# Edits to a minibinder against a MarR-type protein

The target was an HTH marR-type domain-containing protein from Actinomycetes.

Target sequence: MVGSHREAELRRAVEALYFGYRAFTSLPDRILAEYDLGRAHHRILYFVQREPGISVGSLVAVLDVSKQALHRPIRELEDLGLVTITSDPRDGRVRCLSTTAQGAKLESRLTGAQLDLLEAVFADVDSHAERSWRDVMARLVGDG

Starting binder: FRLSIEELAEFLEENYPDYYEEFMDLLENGGDDDDGYTPDDAQDYFLLDNPEAIFEYFFFYRR

Here is the predicted structure of the unmutated complex.
């Protein structure tokens, strides 16, 4: 059991995650609303743009959701002309996604807003703070 | 990661009616066909689209 002073500090860290995330997504959310899209669509666009031709199975793994949960948002992106779906030439059962020119443009606008925010925030702090922030986030994720 | 469907729905209904409406729509209409879309699929999509809802749940219910 942590002491009451330490508990208050940890609760402020929880709030920082919440409010920080809300701030981080605020401009992309406004852009997404223009298309009647949400954050799930942004996540899909992000990874598809980073790895053109990514299989749905790989996308499922990186997003850590079920394939069925992705079916509708992928179709919505395709219907808007933002992604294309093709079959893997080596295995026709494997579906792969790539962004279209319009999808890549939207992804850059969404993610670019977040990169601009991070650049501005990091320019206002000590360079050690950015490195410490990355280290803390990596430990929170547990990938190592 | 999954919450109890009943706990999530109850939490949203009481505290966040717009999120609740979204989640209930996913439970009813989230699948496009007869492909076996389950409540767990609805939760996965909901939390991918609204990841801050996990913080709302822990922030509100774990005080």
């Amino acid at each position: 059991m942590v002491g009451s002073h330490r508990e208050a500090e940890l609760r402020r860290a929880v709030e920082a995650l919440y409010f920080g995330y809300r701030a981080f997504t605020s401009l992309p959310d406004r852009i997404l609303a223009e298309y009647d899209l949400g954050r799930a669509h942004h996540r899909i666009l992000y990874f598809v743009q980073r790895e053109p031709g990514i299989s749905v199975g790989s996308l499922v793994a990186v997003l850590d959701v079920s394939k069925q949960a992705l079916h509708r948002p992928i179709r919505e992106l395709e219907d808007l002309g933002l992604v294309t779906i093709t079959s893997d030439p080596r295995d026709g059962r494997v579906r792969c996604l790539s962004t279209t020119a319009q999808g890549a443009k939207l992804e850059s606008r969404l993610t670019g807003a977040q990169l601009d925010l991070l650049e501005a925030v990091f320019a206002d702090v000590d360079s050690h703070a950015e490195r410490s922030w990355r280290d803390v986030m990596a430990r929170l994720v547990g990938d190592g | 990661f999954r919450l109890s469907i009943e706990e999530l729905a109850e939490f949203l209904e009481e505290n966040y009616p717009d999120y609740y409406e979204e989640f209930m729509d996913l439970l009813e209409n989230g699948g496009d066909d007869d492909d076996g879309y389950t409540p767990d699929d609805a939760q996965d999509y909901f939390l991918l689209d609204n990841p801050e809802a996990i913080f709302e749940y822990f922030f509100f219910y774990r005080r």

All structures and effects on binding were computational predictions, and none was measured.

## The binder's third and fourth helices

Step 1 made D25E, D41L, D44N and E52P, after which the binder showed a large loss in predicted affinity. It could no longer be placed reliably. Binder D41 and D44 had hydrogen-bonded to target S66, and E52 had formed a salt bridge with target R39. Proline may also have distorted helix 4, but no edit was isolated.

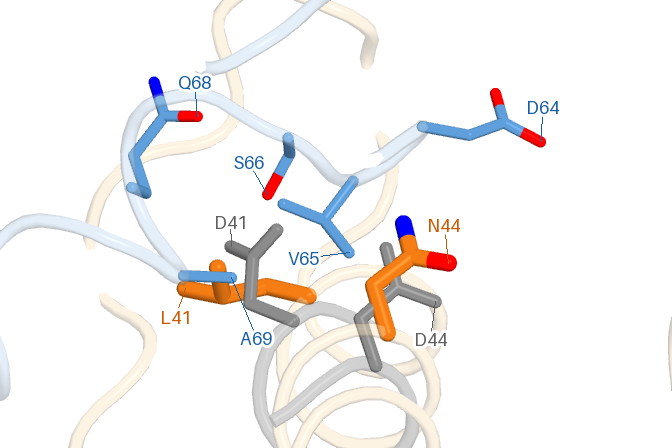
D41L and D44N, with old side chains gray, new ones orange, and target residues including V65, S66 and Q68 blue. Throughout, dashed lines are the polar contacts of just the one model drawn; the discussion ignores those that don't recur across predictions.

With L48S, P51A and E52G in step 2, binding was expected to be far poorer. No dependable complex emerged. Binder L48 had nestled among target A40, R43, L63 and V65, while P51 had rested against target Y21. The smaller replacements plausibly gave up this packing along with the E52 salt bridge.

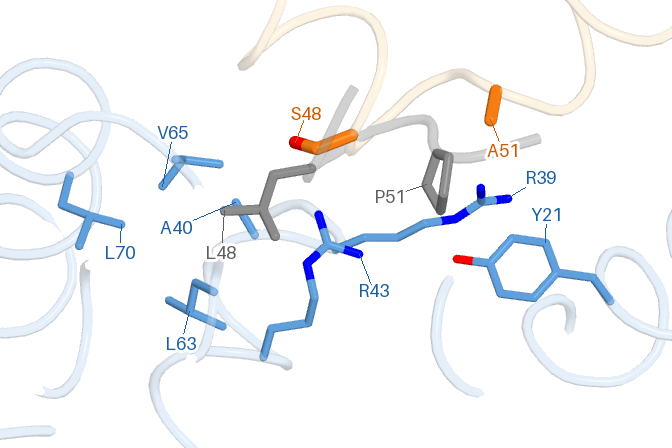
L48S and P51A near target Y21, A40, R43 and V65.

Introducing Y19K, D34I and N49 in place of aspartate (D49N) in step 3 increased predicted affinity, and this became the working design. Binder I34 lay against target Q68 and H71, where aspartate had made no lasting contact. N49 retained the hydrogen bonds to the backbone of target R39 and A40, and position 19 stayed off the interface. The added loop packing may explain the gain.

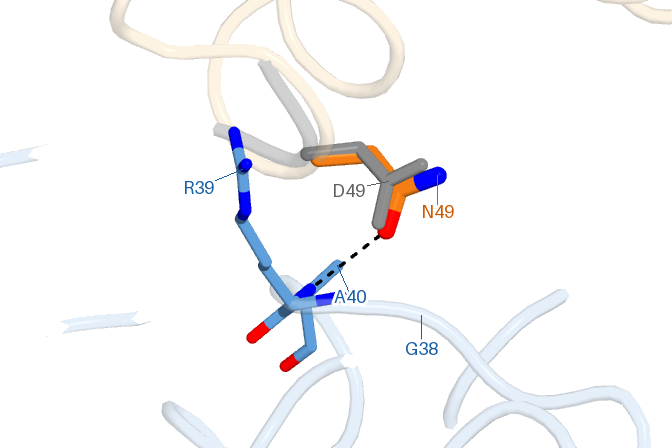
D49N beside target G38, R39 and A40.

The modelled outcome of L48D and N49D in step 4 was a large loss. The binder's position became uncertain. Since the starting design had accommodated D49, the likelier cause was L48D, which put a charge where leucine had met a mostly nonpolar target patch.

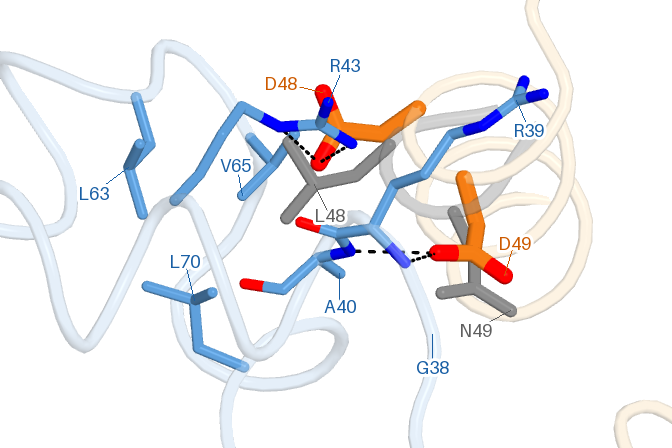
L48D and N49D near target R39, A40, R43 and V65.

## The binder's central loop and adjoining helices

After G36N and Y45Q in step 5, predicted affinity roughly matched that of the working design, which was retained. Binder position 36 still only grazed target Q68. Q45 kept the tyrosine's contact with target A69 but lost A40 and P73, suggesting that the aromatic ring was dispensable.

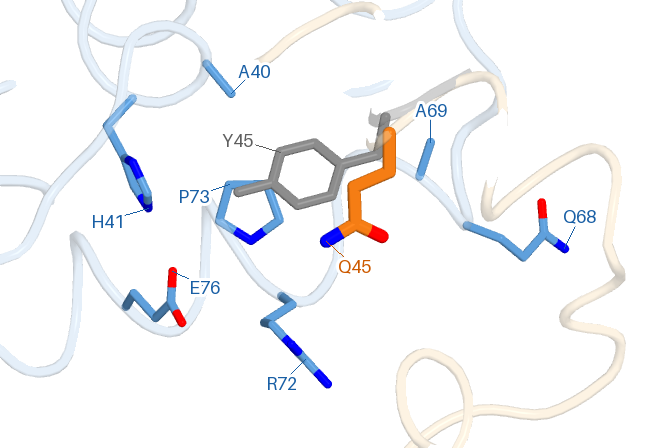
Y45Q near target A40, A69 and P73.

With Y45F, N50Q, P51Y and F60S in step 6, binding was predicted to be much poorer. No trustworthy arrangement was found. Binder Y45 had contacted target A40, A69 and P73, and P51 had met target Y21, whereas N50 and F60 were peripheral. These contacts did not single out a cause.

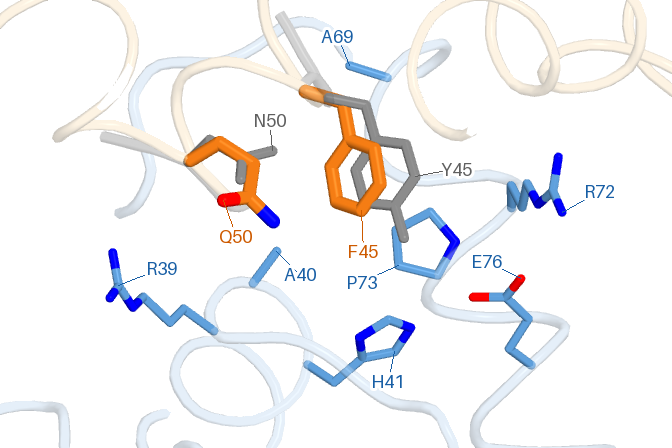
Y45F and N50Q near target R39, A40, A69 and P73.

Introducing D44S and F60V in step 7 decreased computed affinity. Binder S44 still touched target V65 but lost the hydrogen bond to the S66 backbone, perhaps because serine is too short. V60 also gave up a faint contact with target Y18.

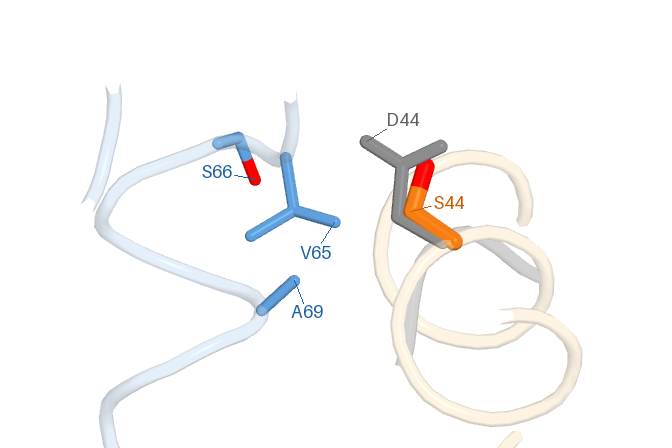
D44S beside target V65, S66 and A69.

The predicted outcome of D35P and Y45E in step 8 was an improvement, and both edits were carried forward. Binder E45 kept target A69 and traded A40 and P73 for packing and a salt bridge with R72. Position 35 still just brushed target Q68. Elsewhere, binder G30 and I34 gained contacts with target R72 as D25 lost its salt bridge there, and binder D33 paired with target R75. An acid at 45 probably suited this basic surface, though proline may also have steadied the loop.

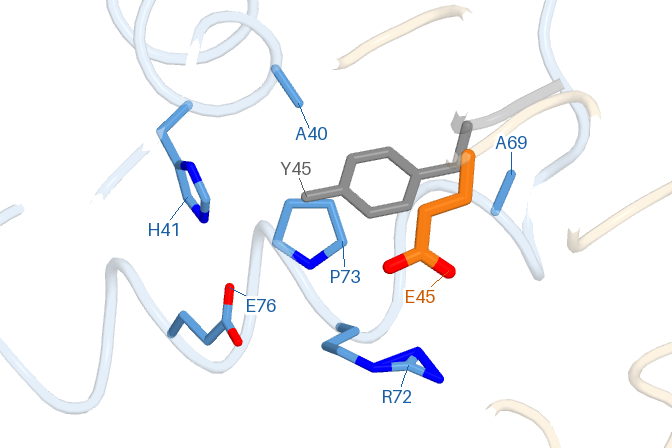
Y45E near target A69, R72 and P73.

## The surface around target Y21, A40 and R43

After F1G, Y16K, L27I and P51D in step 9, the binder showed a gain in predicted affinity and became the working design. Binder positions 1, 16 and 27 had no persistent target contact before or after. Where proline had simply leaned on target Y21 and R39, D51 hydrogen-bonded to Y21 and formed salt bridges with R39 and R43. This charge pairing was the likeliest source of the gain. Binder L48, F55 and F60 also gained interactions with target R43, V14 and E15, respectively, while F55 left Y21.

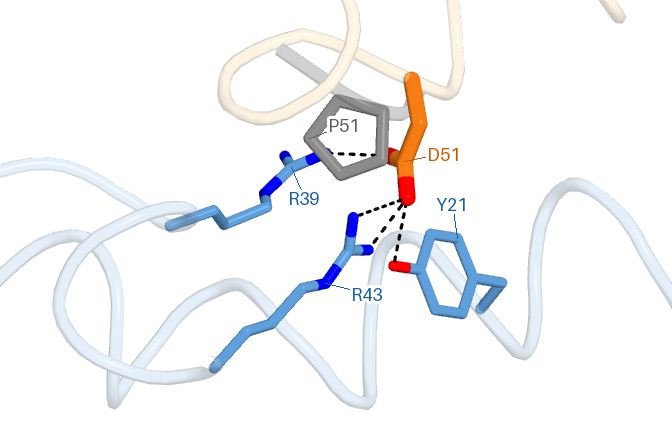
P51D among target Y21, R39 and R43.

With D44E, L48M, D51K and E52D in step 10, binding was expected to be poorer. Binder E44 added a hydrogen bond to target S66, M48 reached target A69 and L70, and D52 stayed paired with target R39. However, K51 lost the aspartate's polar interactions and brought a positive charge near target R43, which probably outweighed the additions.

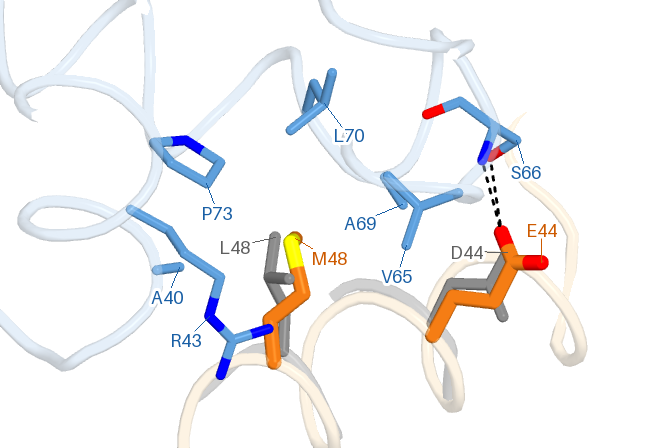
L48M and D44E near target A40, V65, S66 and L70.

Introducing I34S, L48Y, N50D and E56F in step 11 sharply decreased predicted affinity. The complex could not be modelled with confidence. The edits removed the isoleucine lying against target H71 and R72 and the glutamate hydrogen-bonded to target Y18. Tyrosine may also have fitted poorly in the space binder L48 had filled.

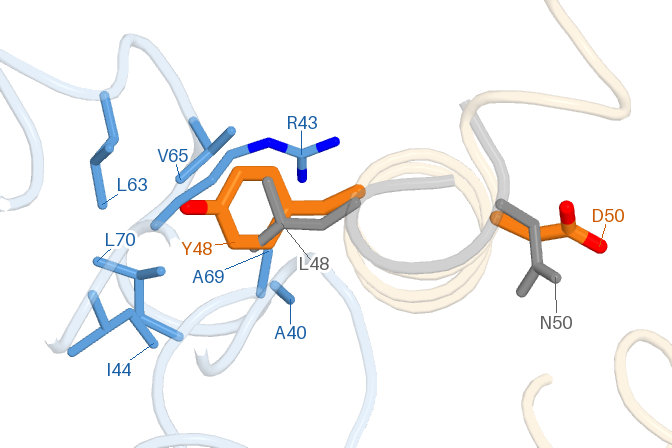
L48Y and N50D near target A40, R43 and V65.

The computed outcome of G36L, L48K and E56A in step 12 was a large loss. The binder again lacked a reliable placement. Lysine would put a positive charge by target A40 and V65, close to R43, and alanine could not keep the hydrogen bond to target Y18. Either could have contributed.

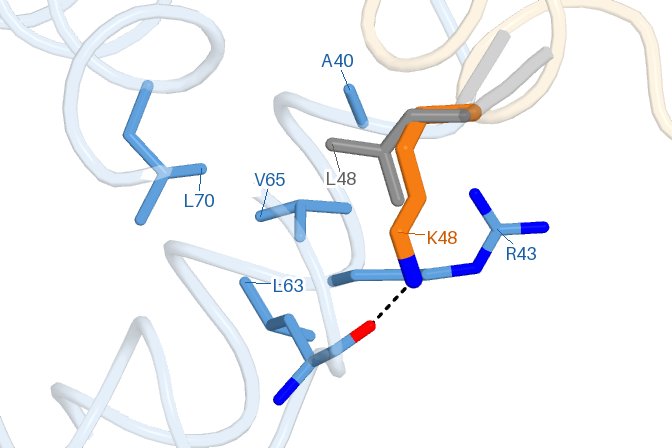
L48K near target A40, R43 and V65.

## Target V14 and Y18 and the wider binding face

After N49S and F55D in step 13, predicted affinity fell far below that of the working design. Binder S49 kept the hydrogen bond to the backbone of target A40 but lost the one to R39, along with packing against G38 and A40. D55 still met target Y18 but no longer V14, a nonpolar partner probably ill suited to an acid.

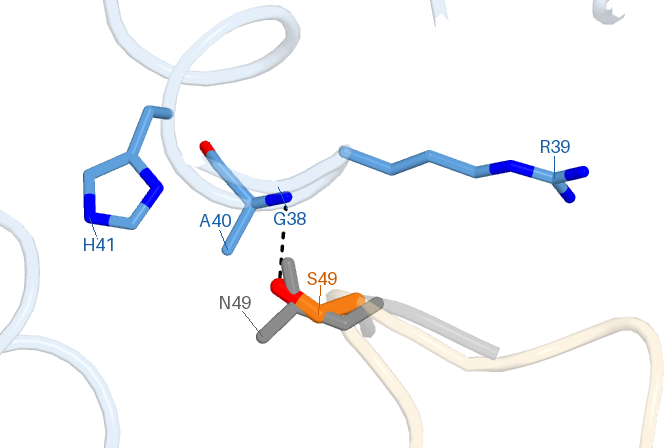
N49S beside target G38, R39 and A40.

With E45L, F55Y and F59A in step 14, binding was predicted to be poorer. Binder L45 touched target P73 but gave up A69 and the R72 salt bridge, and A59 scarcely reached target V14. Y55 added contact with target L17 and a hydrogen bond to the V14 backbone, apparently without making up for these losses.

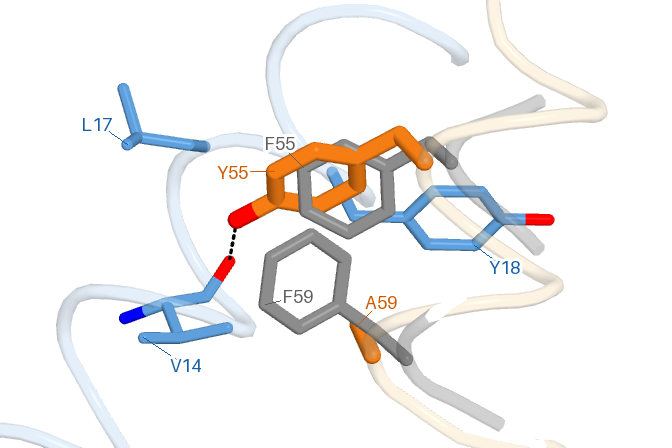
F55Y and F59A against target V14, L17 and Y18.

Introducing L48V and D51Q in step 15 greatly decreased modelled affinity. The shorter binder V48 kept target A40 but lost V65. Neutral Q51 stayed against target Y21 without the hydrogen bond or the salt bridges to R39 and R43. Weakening neighbouring nonpolar and charged contacts together may explain the size of the drop.

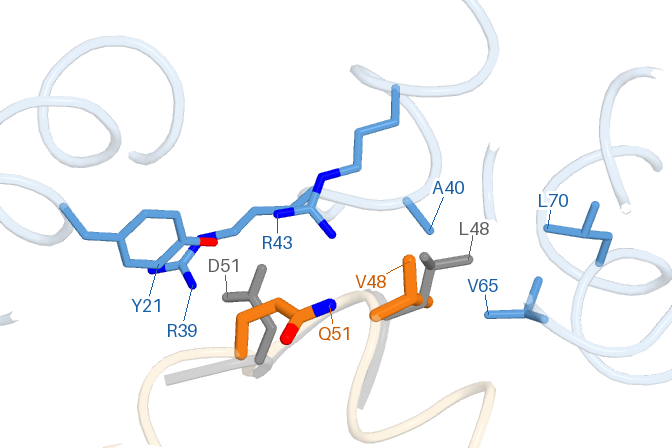
L48V and D51Q near target Y21, R39, R43 and V65.

The predicted outcome of D41T, N49Q and F55M in step 16 was a loss. Binder Q49 preserved the asparagine's contacts and added a hydrogen bond to target H41. T41, however, lost the hydrogen bond to target S66, and M55 lost contact with target V14, making these the more plausible causes.

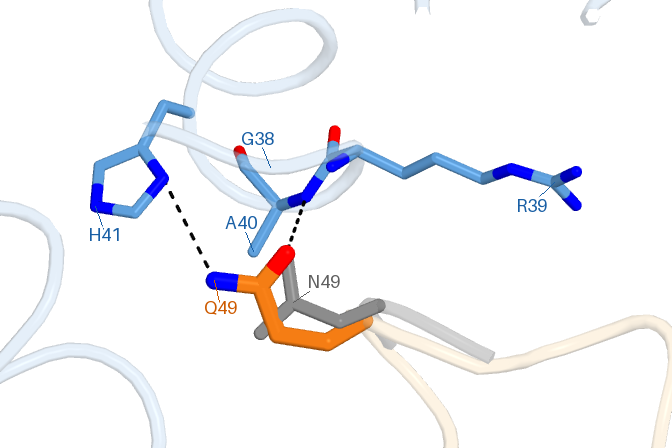
N49Q beside target G38, R39, A40 and H41.

After I27L, I34D, P35D and D51P in step 17, the binder showed a loss in predicted affinity. Each edit restored a starting residue. Binder D34 left target H71 and R72, and P51 retained only packing against target Y21. A new backbone hydrogen bond from D35 to target Q68 and a salt bridge from binder D32 to target R75 apparently did not compensate.

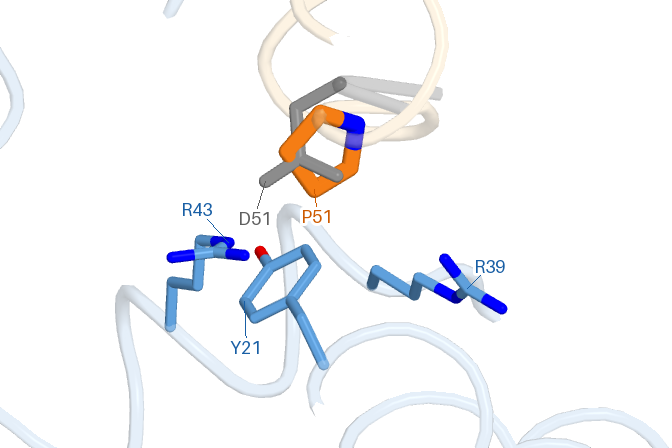
D51P among target Y21, R39 and R43.

## The interface as a whole

The best design came from step 9 and also carried the edits of steps 3 and 8. It was predicted to bind far better than the starting binder, with a confidently modelled interface.

Final binder: GRLSIEELAEFLEENKPDKYEEFMDLIENGGDDIPGYTPDDAQDEFLLNNDEAIFEYFFFYRR

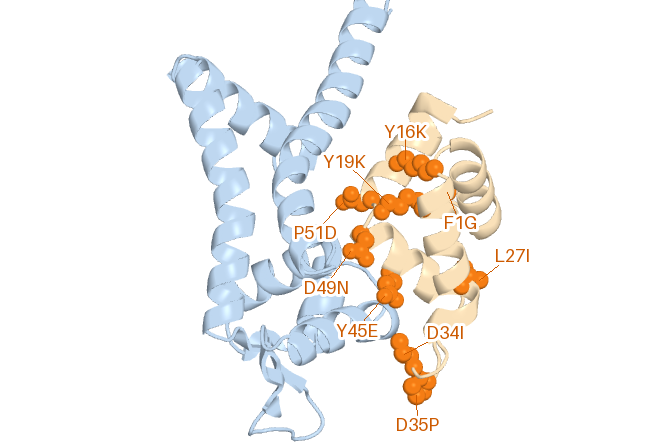
The final complex, with the target pale blue, the binder pale orange and side chains that differ from the start as orange spheres.

Because edits always came in groups, the preferences at individual positions remain inferences. The predictions favored acidic binder residues facing the target's arginines: E45 at R72, E52 at R39, and D51 at both R39 and R43, where it also hydrogen-bonded to Y21. They favored keeping hydrogen bonds from binder D41 and D44 to target S66, from N49 to the backbone of target R39 and A40, and from E56 to target Y18.

For packing, they favored leucine at binder position 48 against target A40 and V65, isoleucine at 34 against target H71 and R72, and phenylalanines at 55 and 59 over the target's V14 and Y18 patch. Every design that replaced L48 fared worse, whether the substitute was smaller, larger or charged. The predictions also argued against a neutral or positive residue at 51, serine at 44 or 49, an acid at 55 and a small residue at 59. Extra contacts elsewhere did not offset the loss of these interactions.